Reading a binder against a ribosomal subunit interface protein

The target is the ribosomal subunit interface protein from a Pseudobdellovibrionaceae bacterium. The surface the binder covers is rich in positive charge, with a tyrosine and a few small polar residues among the arginines and lysines. The binder is a 65-residue minibinder that lays two helices and the loop after them across it. All structures and effects here are computed by a structure prediction model, and none has been confirmed by experiment.

Target sequence: MLTQDVRVHFLGFHPAEKTEQRLEAWARDLHEEGPSESNLKAIYTKQGREYQGELRVTSRVGQFYVVARGVNLYSVARDAMKRMRRQLEKWKTVRFHPHADIAAPNPTDDSTEQQRLASLERELAI
Starting design: MSIDDLLDIALDLFDEYKDYMDSSVVYELADLLGEMMEAIDEDEAAFLRYYDQFMELFNRVIRNQ

Predicted starting complex, target first:
Amino acid sequence: MLTQDVRVHFLGFHPAEKTEQRLEAWARDLHEEGPSESNLKAIYTKQGREYQGELRVTSRVGQFYVVARGVNLYSVARDAMKRMRRQLEKWKTVRFHPHADIAAPNPTDDSTEQQRLASLERELAI
Amino acid sequence: MSIDDLLDIALDLFDEYKDYMDSSVVYELADLLGEMMEAIDEDEAAFLRYYDQFMELFNRVIRNQ
Repeated sequence: MLTQDVRVHFLGFHPAEKTEQRLEAWARDLHEEGPSESNLKAIYTKQGREYQGELRVTSRVGQFYVVARGVNLYSVARDAMKRMRRQLEKWKTVRFHPHADIAAPNPTDDSTEQQRLASLERELAI
Repeated sequence: MSIDDLLDIALDLFDEYKDYMDSSVVYELADLLGEMMEAIDEDEAAFLRYYDQFMELFNRVIRNQ
């Protein structure tokens, strides 16, 4: 069985197959921008008319978490990926700029969102 | 300009202006975006009709500010 390093999940709805494929492709593009040997997990939740998109990138160098909310699935996905790209760019800048602080900051700093994501992962058995 | 570019334009306009519109308009635009998303890889003519409807409603609301 092949190990997947990019996984996309949907809670409270099932998107059309083409929509699912498109979001998976976006997630793979984002994963290629992150640390080597990382895992990317995306969770899209629908409740009523609103969507939430949560992204987690896990690697040996750290964990990165973002969340976005809105009323259109693609709008939410783009916002979450834009937020993740900002975190990944900060990580690349610190790593590749030798004038940065001697003690590099931990890229994971939102314990409430980290706890929420961990709970969702437990519910999904992922 | 590709149909993927048109979807990106519509999403960019929606995201920039949604906080300045009535919620009923925001939901209607979001529904049109959803129809565009479903059509984009299946029916280009339908996509373009939904895109035109989106732009027509968006411009009517923004220009009447």

On the target, K18 and R22 lie in one helix, Y74, S75 and R78 in another, and R49, V71 and N72 in loops. In the starting design, helix 1 of the binder places L7 and L11 against Y74, F14 against S75, and D4, D8, D12 and D15 among the polar and charged residues. Helix 2 sets Y27 and A30 against V71, L33 against N72 and M37 against Y74. D41 and E42, in the loop that follows, pair with R22 and K18. This is the first working design; each mutation below is made to the working design of the moment.

1. Q: L11, in the middle of helix 1, becomes glutamine. What does L11Q do?
A: The predicted effect is negative, and the working design stays as it is. L11 lies against Y74, S75 and R78 of the target. The model does not place the Q11 variant with confidence, so its new contacts cannot be read. A likely reason is that a polar amide is a weaker partner for the tyrosine ring than a greasy side chain.

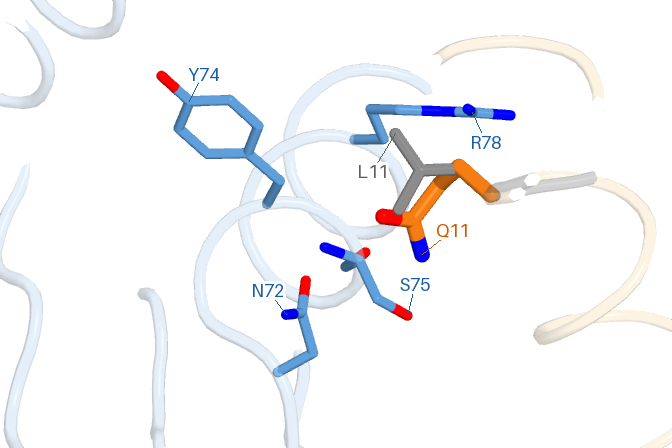
L11Q laid onto the earlier design's pose, with the old side chain gray, the new one orange and target residues N72, Y74, S75 and R78 blue. These views use one predicted model apiece and draw its polar contacts as dashes; some don't hold up in repeat predictions, and the text doesn't count them.

2. Q: On helix 2, L33S swaps a large greasy side chain for a small polar one. How does the design fare?
A: It underperforms the working design in silico, and L33 is kept. L33 rests against N72 of the target, while the pose with S33 is too uncertain to interpret. Serine is much smaller than leucine, so lost contact area may explain the drop.

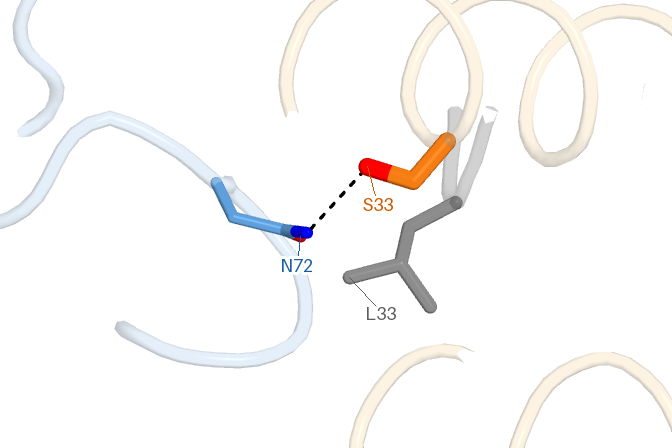
L33S beside target residue N72.

3. Q: F14 sits one turn along helix 1 from L11. What happens with F14Q?
A: The mutation is predicted to be strongly damaging, so F14 stays. The phenylalanine lies against S75 in the working design, and no reliable placement emerges for Q14. Glutamine has no aromatic ring, and losing that bulky, nonpolar group is the probable cost.

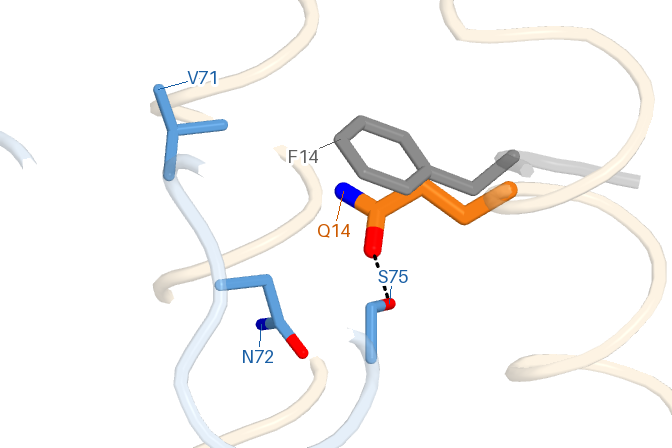
F14Q near target residues V71, N72 and S75.

4. Q: M37, towards the end of helix 2, is shortened to valine. What is the effect of M37V?
A: This is a poorer predicted binder, and methionine is retained. M37 reaches Y74 of the target; where V37 would settle is unclear from the model. Valine is still nonpolar, so the shorter side chain is the more plausible problem.

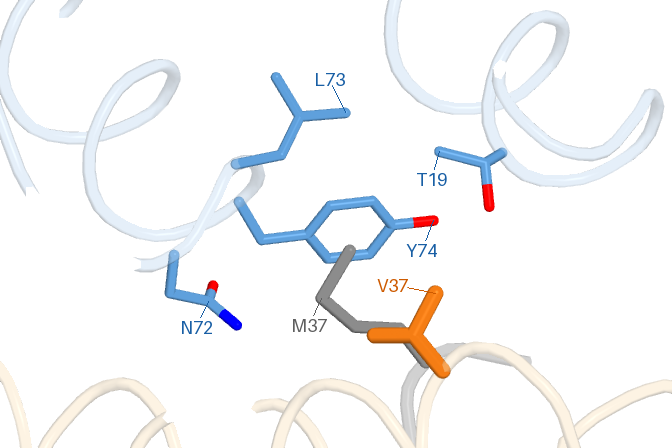
M37V near target residues T19, N72, L73 and Y74.

5. Q: Two mutations arrive together, L11V+A30F, one trimming helix 1 and the other enlarging helix 2. What is the result?
A: Computed binding goes down by a large margin, and neither mutation is carried forward. L11 touches Y74, S75 and R78, and A30 touches V71. Neither replacement has a trustworthy pose. Valine may fill less space, and phenylalanine may be too big for alanine's place, but the pair cannot say which matters more.

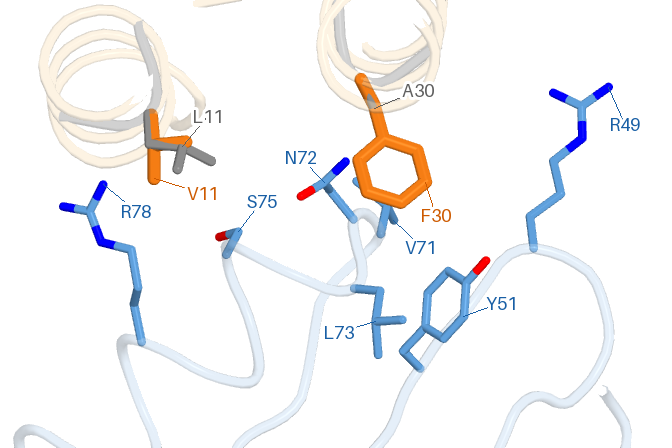
L11V+A30F laid onto the earlier design's pose, near target residues R49, Y51, V71, N72, L73, S75 and R78.

6. Q: D4, near the start of helix 1, becomes the longer acid glutamate. Does D4E change much?
A: It is predicted to be tolerated, with no real change, and the working design keeps D4. The aspartate forms a salt bridge with R22 of the target, whereas E4 makes only marginal contact there. The binder's I40 also loses its contact with R22. Those losses would suggest a penalty, so the contacts do not explain the even result.

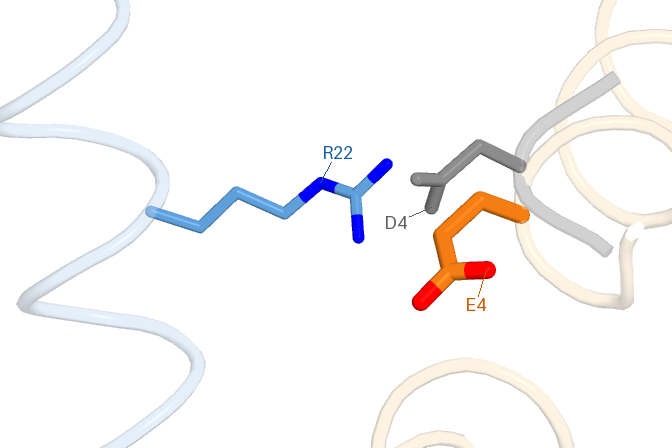
D4E beside target residue R22.

7. Q: F14Q returns, now joined by a tyrosine on helix 2: F14Q+A30Y. How does the pair do?
A: The predicted effect is negative, and the working design is unchanged. F14 gives up its place against S75 and A30 its place against V71, with no dependable contacts to replace them. Losing the ring at position 14 probably contributes, since F14Q alone also fares badly; the share due to A30Y stays unknown.

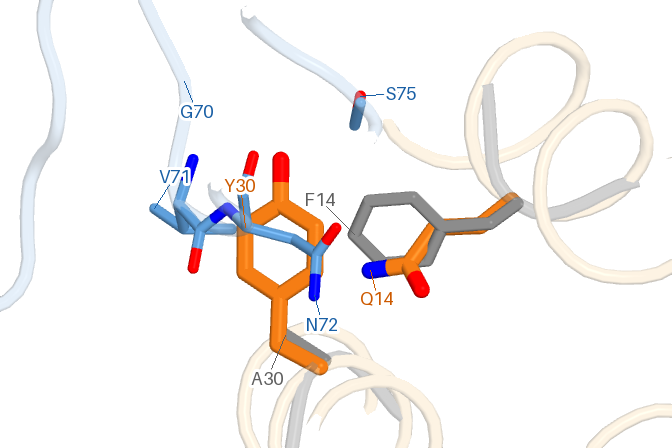
F14Q+A30Y laid onto the earlier design's pose, near target residues G70, V71, N72 and S75.

8. Q: A30E+E42L adds an acid on helix 2 and removes one from the loop beyond it. What follows?
A: The design is a poorer predicted binder, and both original residues remain. A30 sits against V71, and E42 forms a salt bridge with K18 of the target. Neither new side chain is placed with confidence. Leucine has no charge to offer a lysine, which may be part of the cost, though the two mutations are not separated.

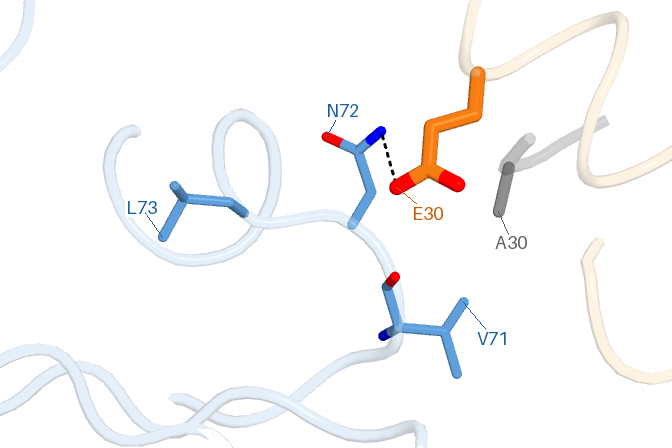
A30E near target residues V71, N72 and L73.

9. Q: M37 is cut back further, to alanine. What does M37A do?
A: It is predicted to be damaging, and M37 stays. The methionine's contact with Y74 is the one at stake, and the variant's own pose is unclear. As with valine, a shorter side chain probably covers less of the tyrosine.

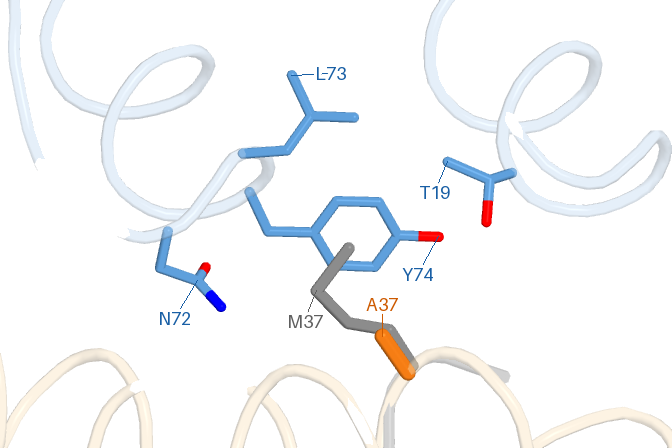
M37A near target residues T19, N72, L73 and Y74.

10. Q: D4Y+A30Q replaces an acid with an aromatic on helix 1 and an alanine with an amide on helix 2. Where does this land?
A: The pair underperforms in silico, so neither mutation is kept. D4 has its salt bridge with R22, and A30 its contact with V71; the model settles on no firm position for Y4 or Q30. Tyrosine lacks the negative charge that pairs with arginine, a possible factor, but blame cannot be divided.

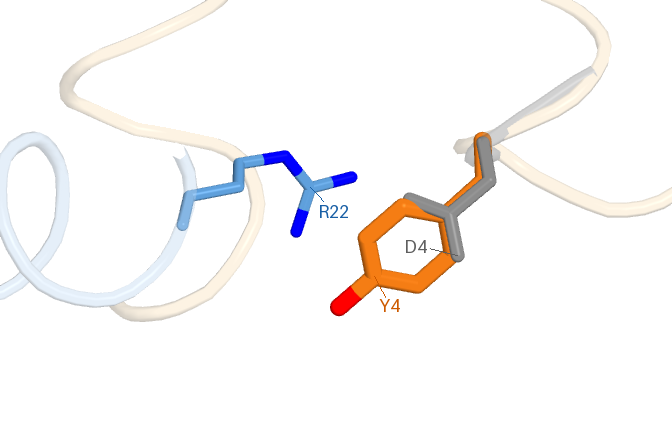
D4Y laid onto the earlier design's pose, beside target residue R22.

11. Q: G34, on the target-facing side of helix 2, gains an acidic side chain. What is the effect of G34D?
A: The predicted effect is positive, and G34D joins the working design. Glycine makes only slight contact with N72 of the target, while D34 forms a hydrogen bond to it. Glycine has no side chain to bond with, so this added polar contact is a natural explanation.

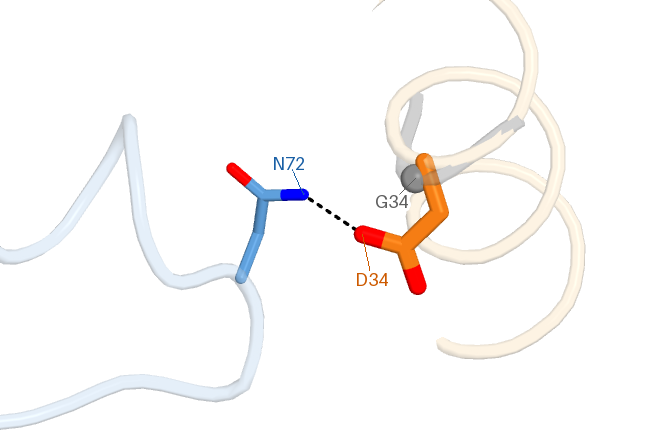
G34D beside target residue N72.

12. Q: Position 11 now takes an aromatic residue, L11F. How does it compare?
A: It outperforms the working design in silico and is carried forward with G34D. L11 touches Y74 and R78; F11 touches both and S75 as well. Elsewhere on the binder, D12 gains a salt bridge with K82 and the backbone of M37 a hydrogen bond to R22, while D4 loses its salt bridge with R22. The larger aromatic surface probably suits this spot beside Y74.

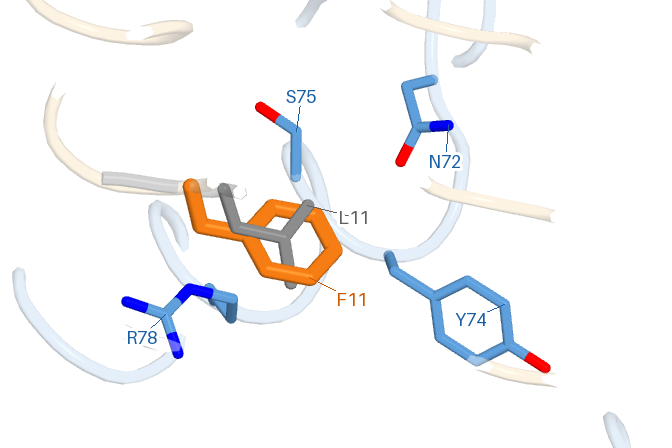
L11F near target residues N72, Y74, S75 and R78.

13. Q: A30 is replaced on its own by a long, positively charged residue. What does A30R do?
A: Computed binding falls sharply, and alanine stays. In the working design, the backbone of A30 hydrogen-bonds to N72 of the target. No clear pose is found for R30. Arginine's size, and its positive charge facing a basic surface, are both plausible causes.

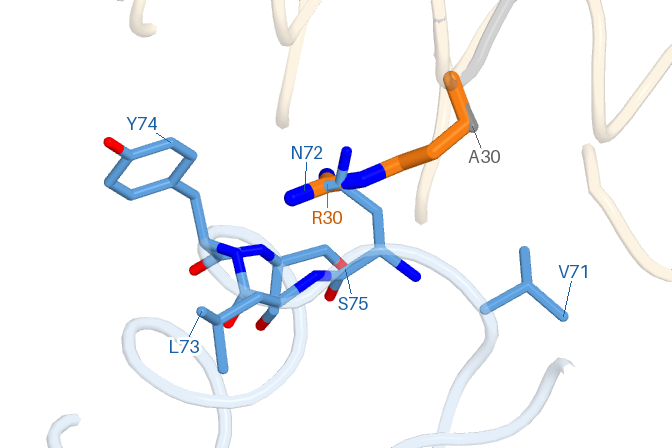
A30R laid onto the earlier design's pose, near target residues V71, N72, L73, Y74 and S75.

14. Q: Y27R+A30S changes two neighbouring positions on helix 2. What is the outcome?
A: The design is a better predicted binder, and both mutations are carried forward. S30 keeps the backbone hydrogen bond to N72 and adds another from its side chain. R27 stays against R49 but leaves V71, and it brings like charge close to R49, normally a drawback. The small, polar serine offers the clearer reason for the gain, though the pair is never split.

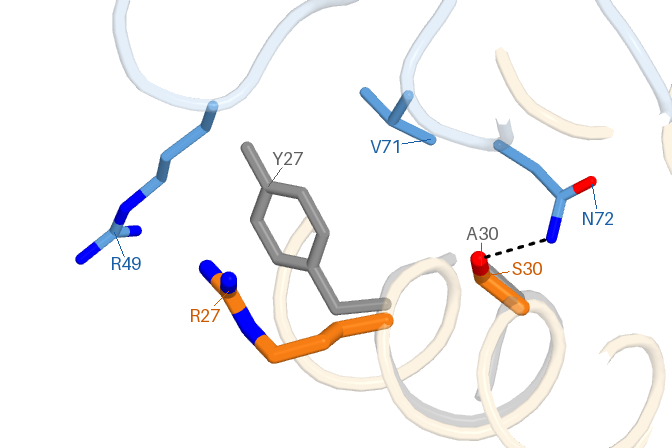
Y27R+A30S near target residues R49, V71 and N72.

15. Q: F11L+D34K returns position 11 to leucine and puts a lysine at position 34. What becomes of the design?
A: It is predicted to be highly damaging, and the working design holds. The binder shifts to a different pose, in which neither L11 nor K34 keeps a steady target contact. Gone are F11's contacts with Y74, S75 and R78 and D34's hydrogen bond to N72. Lysine also brings positive charge to a basic surface, a likely handicap, but the two effects are entangled.

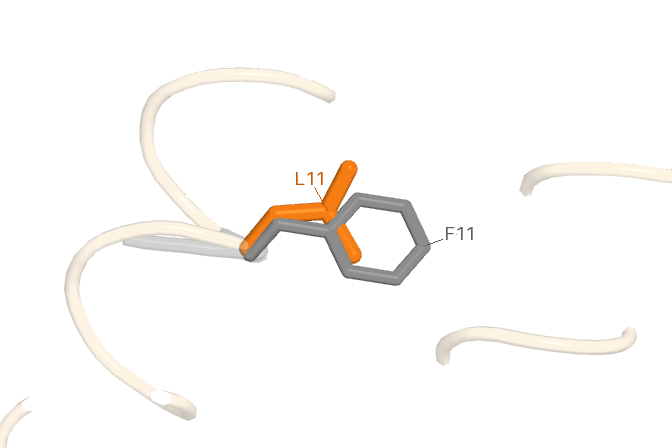
F11L in its new pose, with the old binder laid onto it and no target residue close enough to be drawn.

16. Q: D8E+S23I lengthens an acid on helix 1 and adds a greasy residue on helix 2. Does the prediction move?
A: It barely moves; the pair is tolerated, and the working design is kept. E8 preserves D8's salt bridge with R78 of the target. S23 has no steady target contact, and I23 only grazes V71. Keeping the negative charge at position 8 fits the even result.

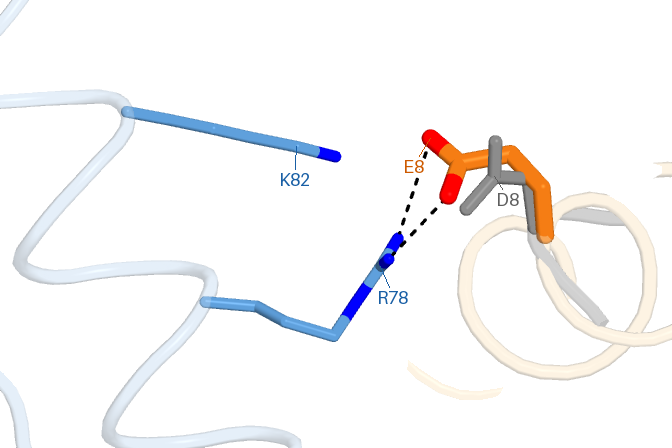
D8E near target residues R78 and K82.

17. Q: In the loop, E42D shortens an acid by one carbon. What changes?
A: Very little: the mutation is predicted to be neutral, and E42 remains. Both acids form a salt bridge with K18 of the target, so the charge appears to matter more here than the exact length.

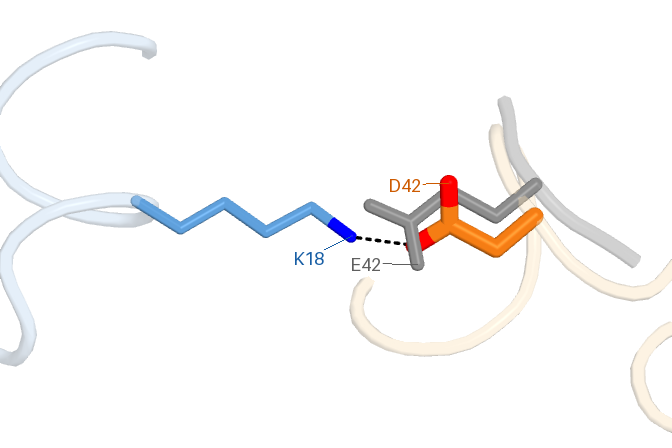
E42D beside target residue K18.

18. Q: F14L+D34N removes a ring from helix 1 and a charge from helix 2. How does the design respond?
A: Computed binding goes down steeply, and neither mutation is kept. F14 lies against N72 and S75, but L14 has only faint contact with them. N34 still hydrogen-bonds to N72. Other contacts disappear too: D15's hydrogen bond to S75, M37's hold on R22 and R27's closeness to R49. The lost ring is the likelier culprit, though D34N is not tested alone.

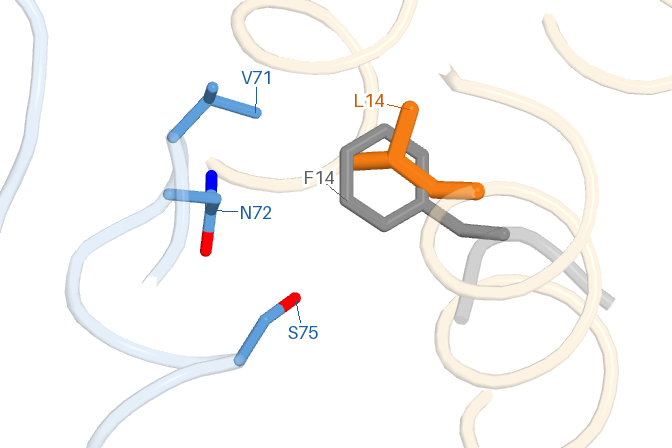
F14L near target residues V71, N72 and S75.

The best design is therefore the start plus G34D, L11F, Y27R and A30S, and its predicted binding is far better than the start's.

Final design: MSIDDLLDIAFDLFDEYKDYMDSSVVRELSDLLDEMMEAIDEDEAAFLRYYDQFMELFNRVIRNQ

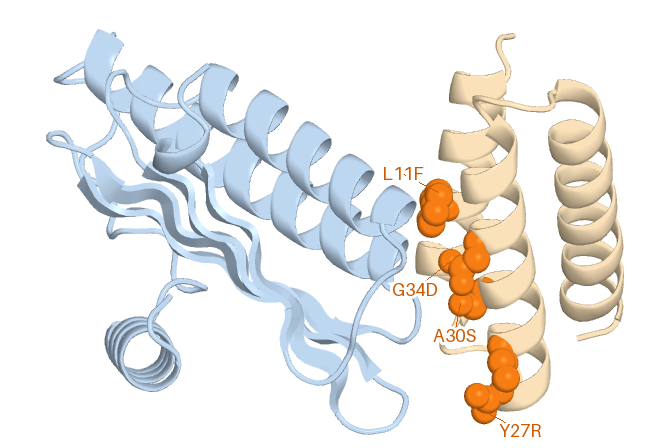
The whole final complex, target pale blue and binder pale orange, with the side chains that differ from the start shown as orange spheres.

What does this target want from a binder? On helix 1, the predictions favor aromatic residues at positions 11 and 14, against Y74, S75, R78 and N72. Glutamine fares worse at both, and the designs with valine or leucine at 11, or leucine at 14, also fall, though each of those carries a second mutation. On helix 2, M37 should stay long and nonpolar, where it meets R22, W26 and Y74, and L33 is better left than cut to serine.

Around N72, the predictions favor small or polar side chains. Aspartate at 34 helps by itself; serine at 30 is promising but comes with Y27R, so neither earns sole credit. Arginine at 30 is damaging alone, and the other large residues there appear only in failing pairs.

Acids suit the basic rim: D8 and D12 for R78, D12 also for K82, D41 for R22 and E42 for K18. Swapping aspartate and glutamate looks harmless at 4 and 42, and at 8 in a paired test. D4 seems less essential, since its salt bridge is lost as the prediction improves. The main things to avoid are trimming the nonpolar contacts, crowding position 30 and, more tentatively, adding positive charge near N72.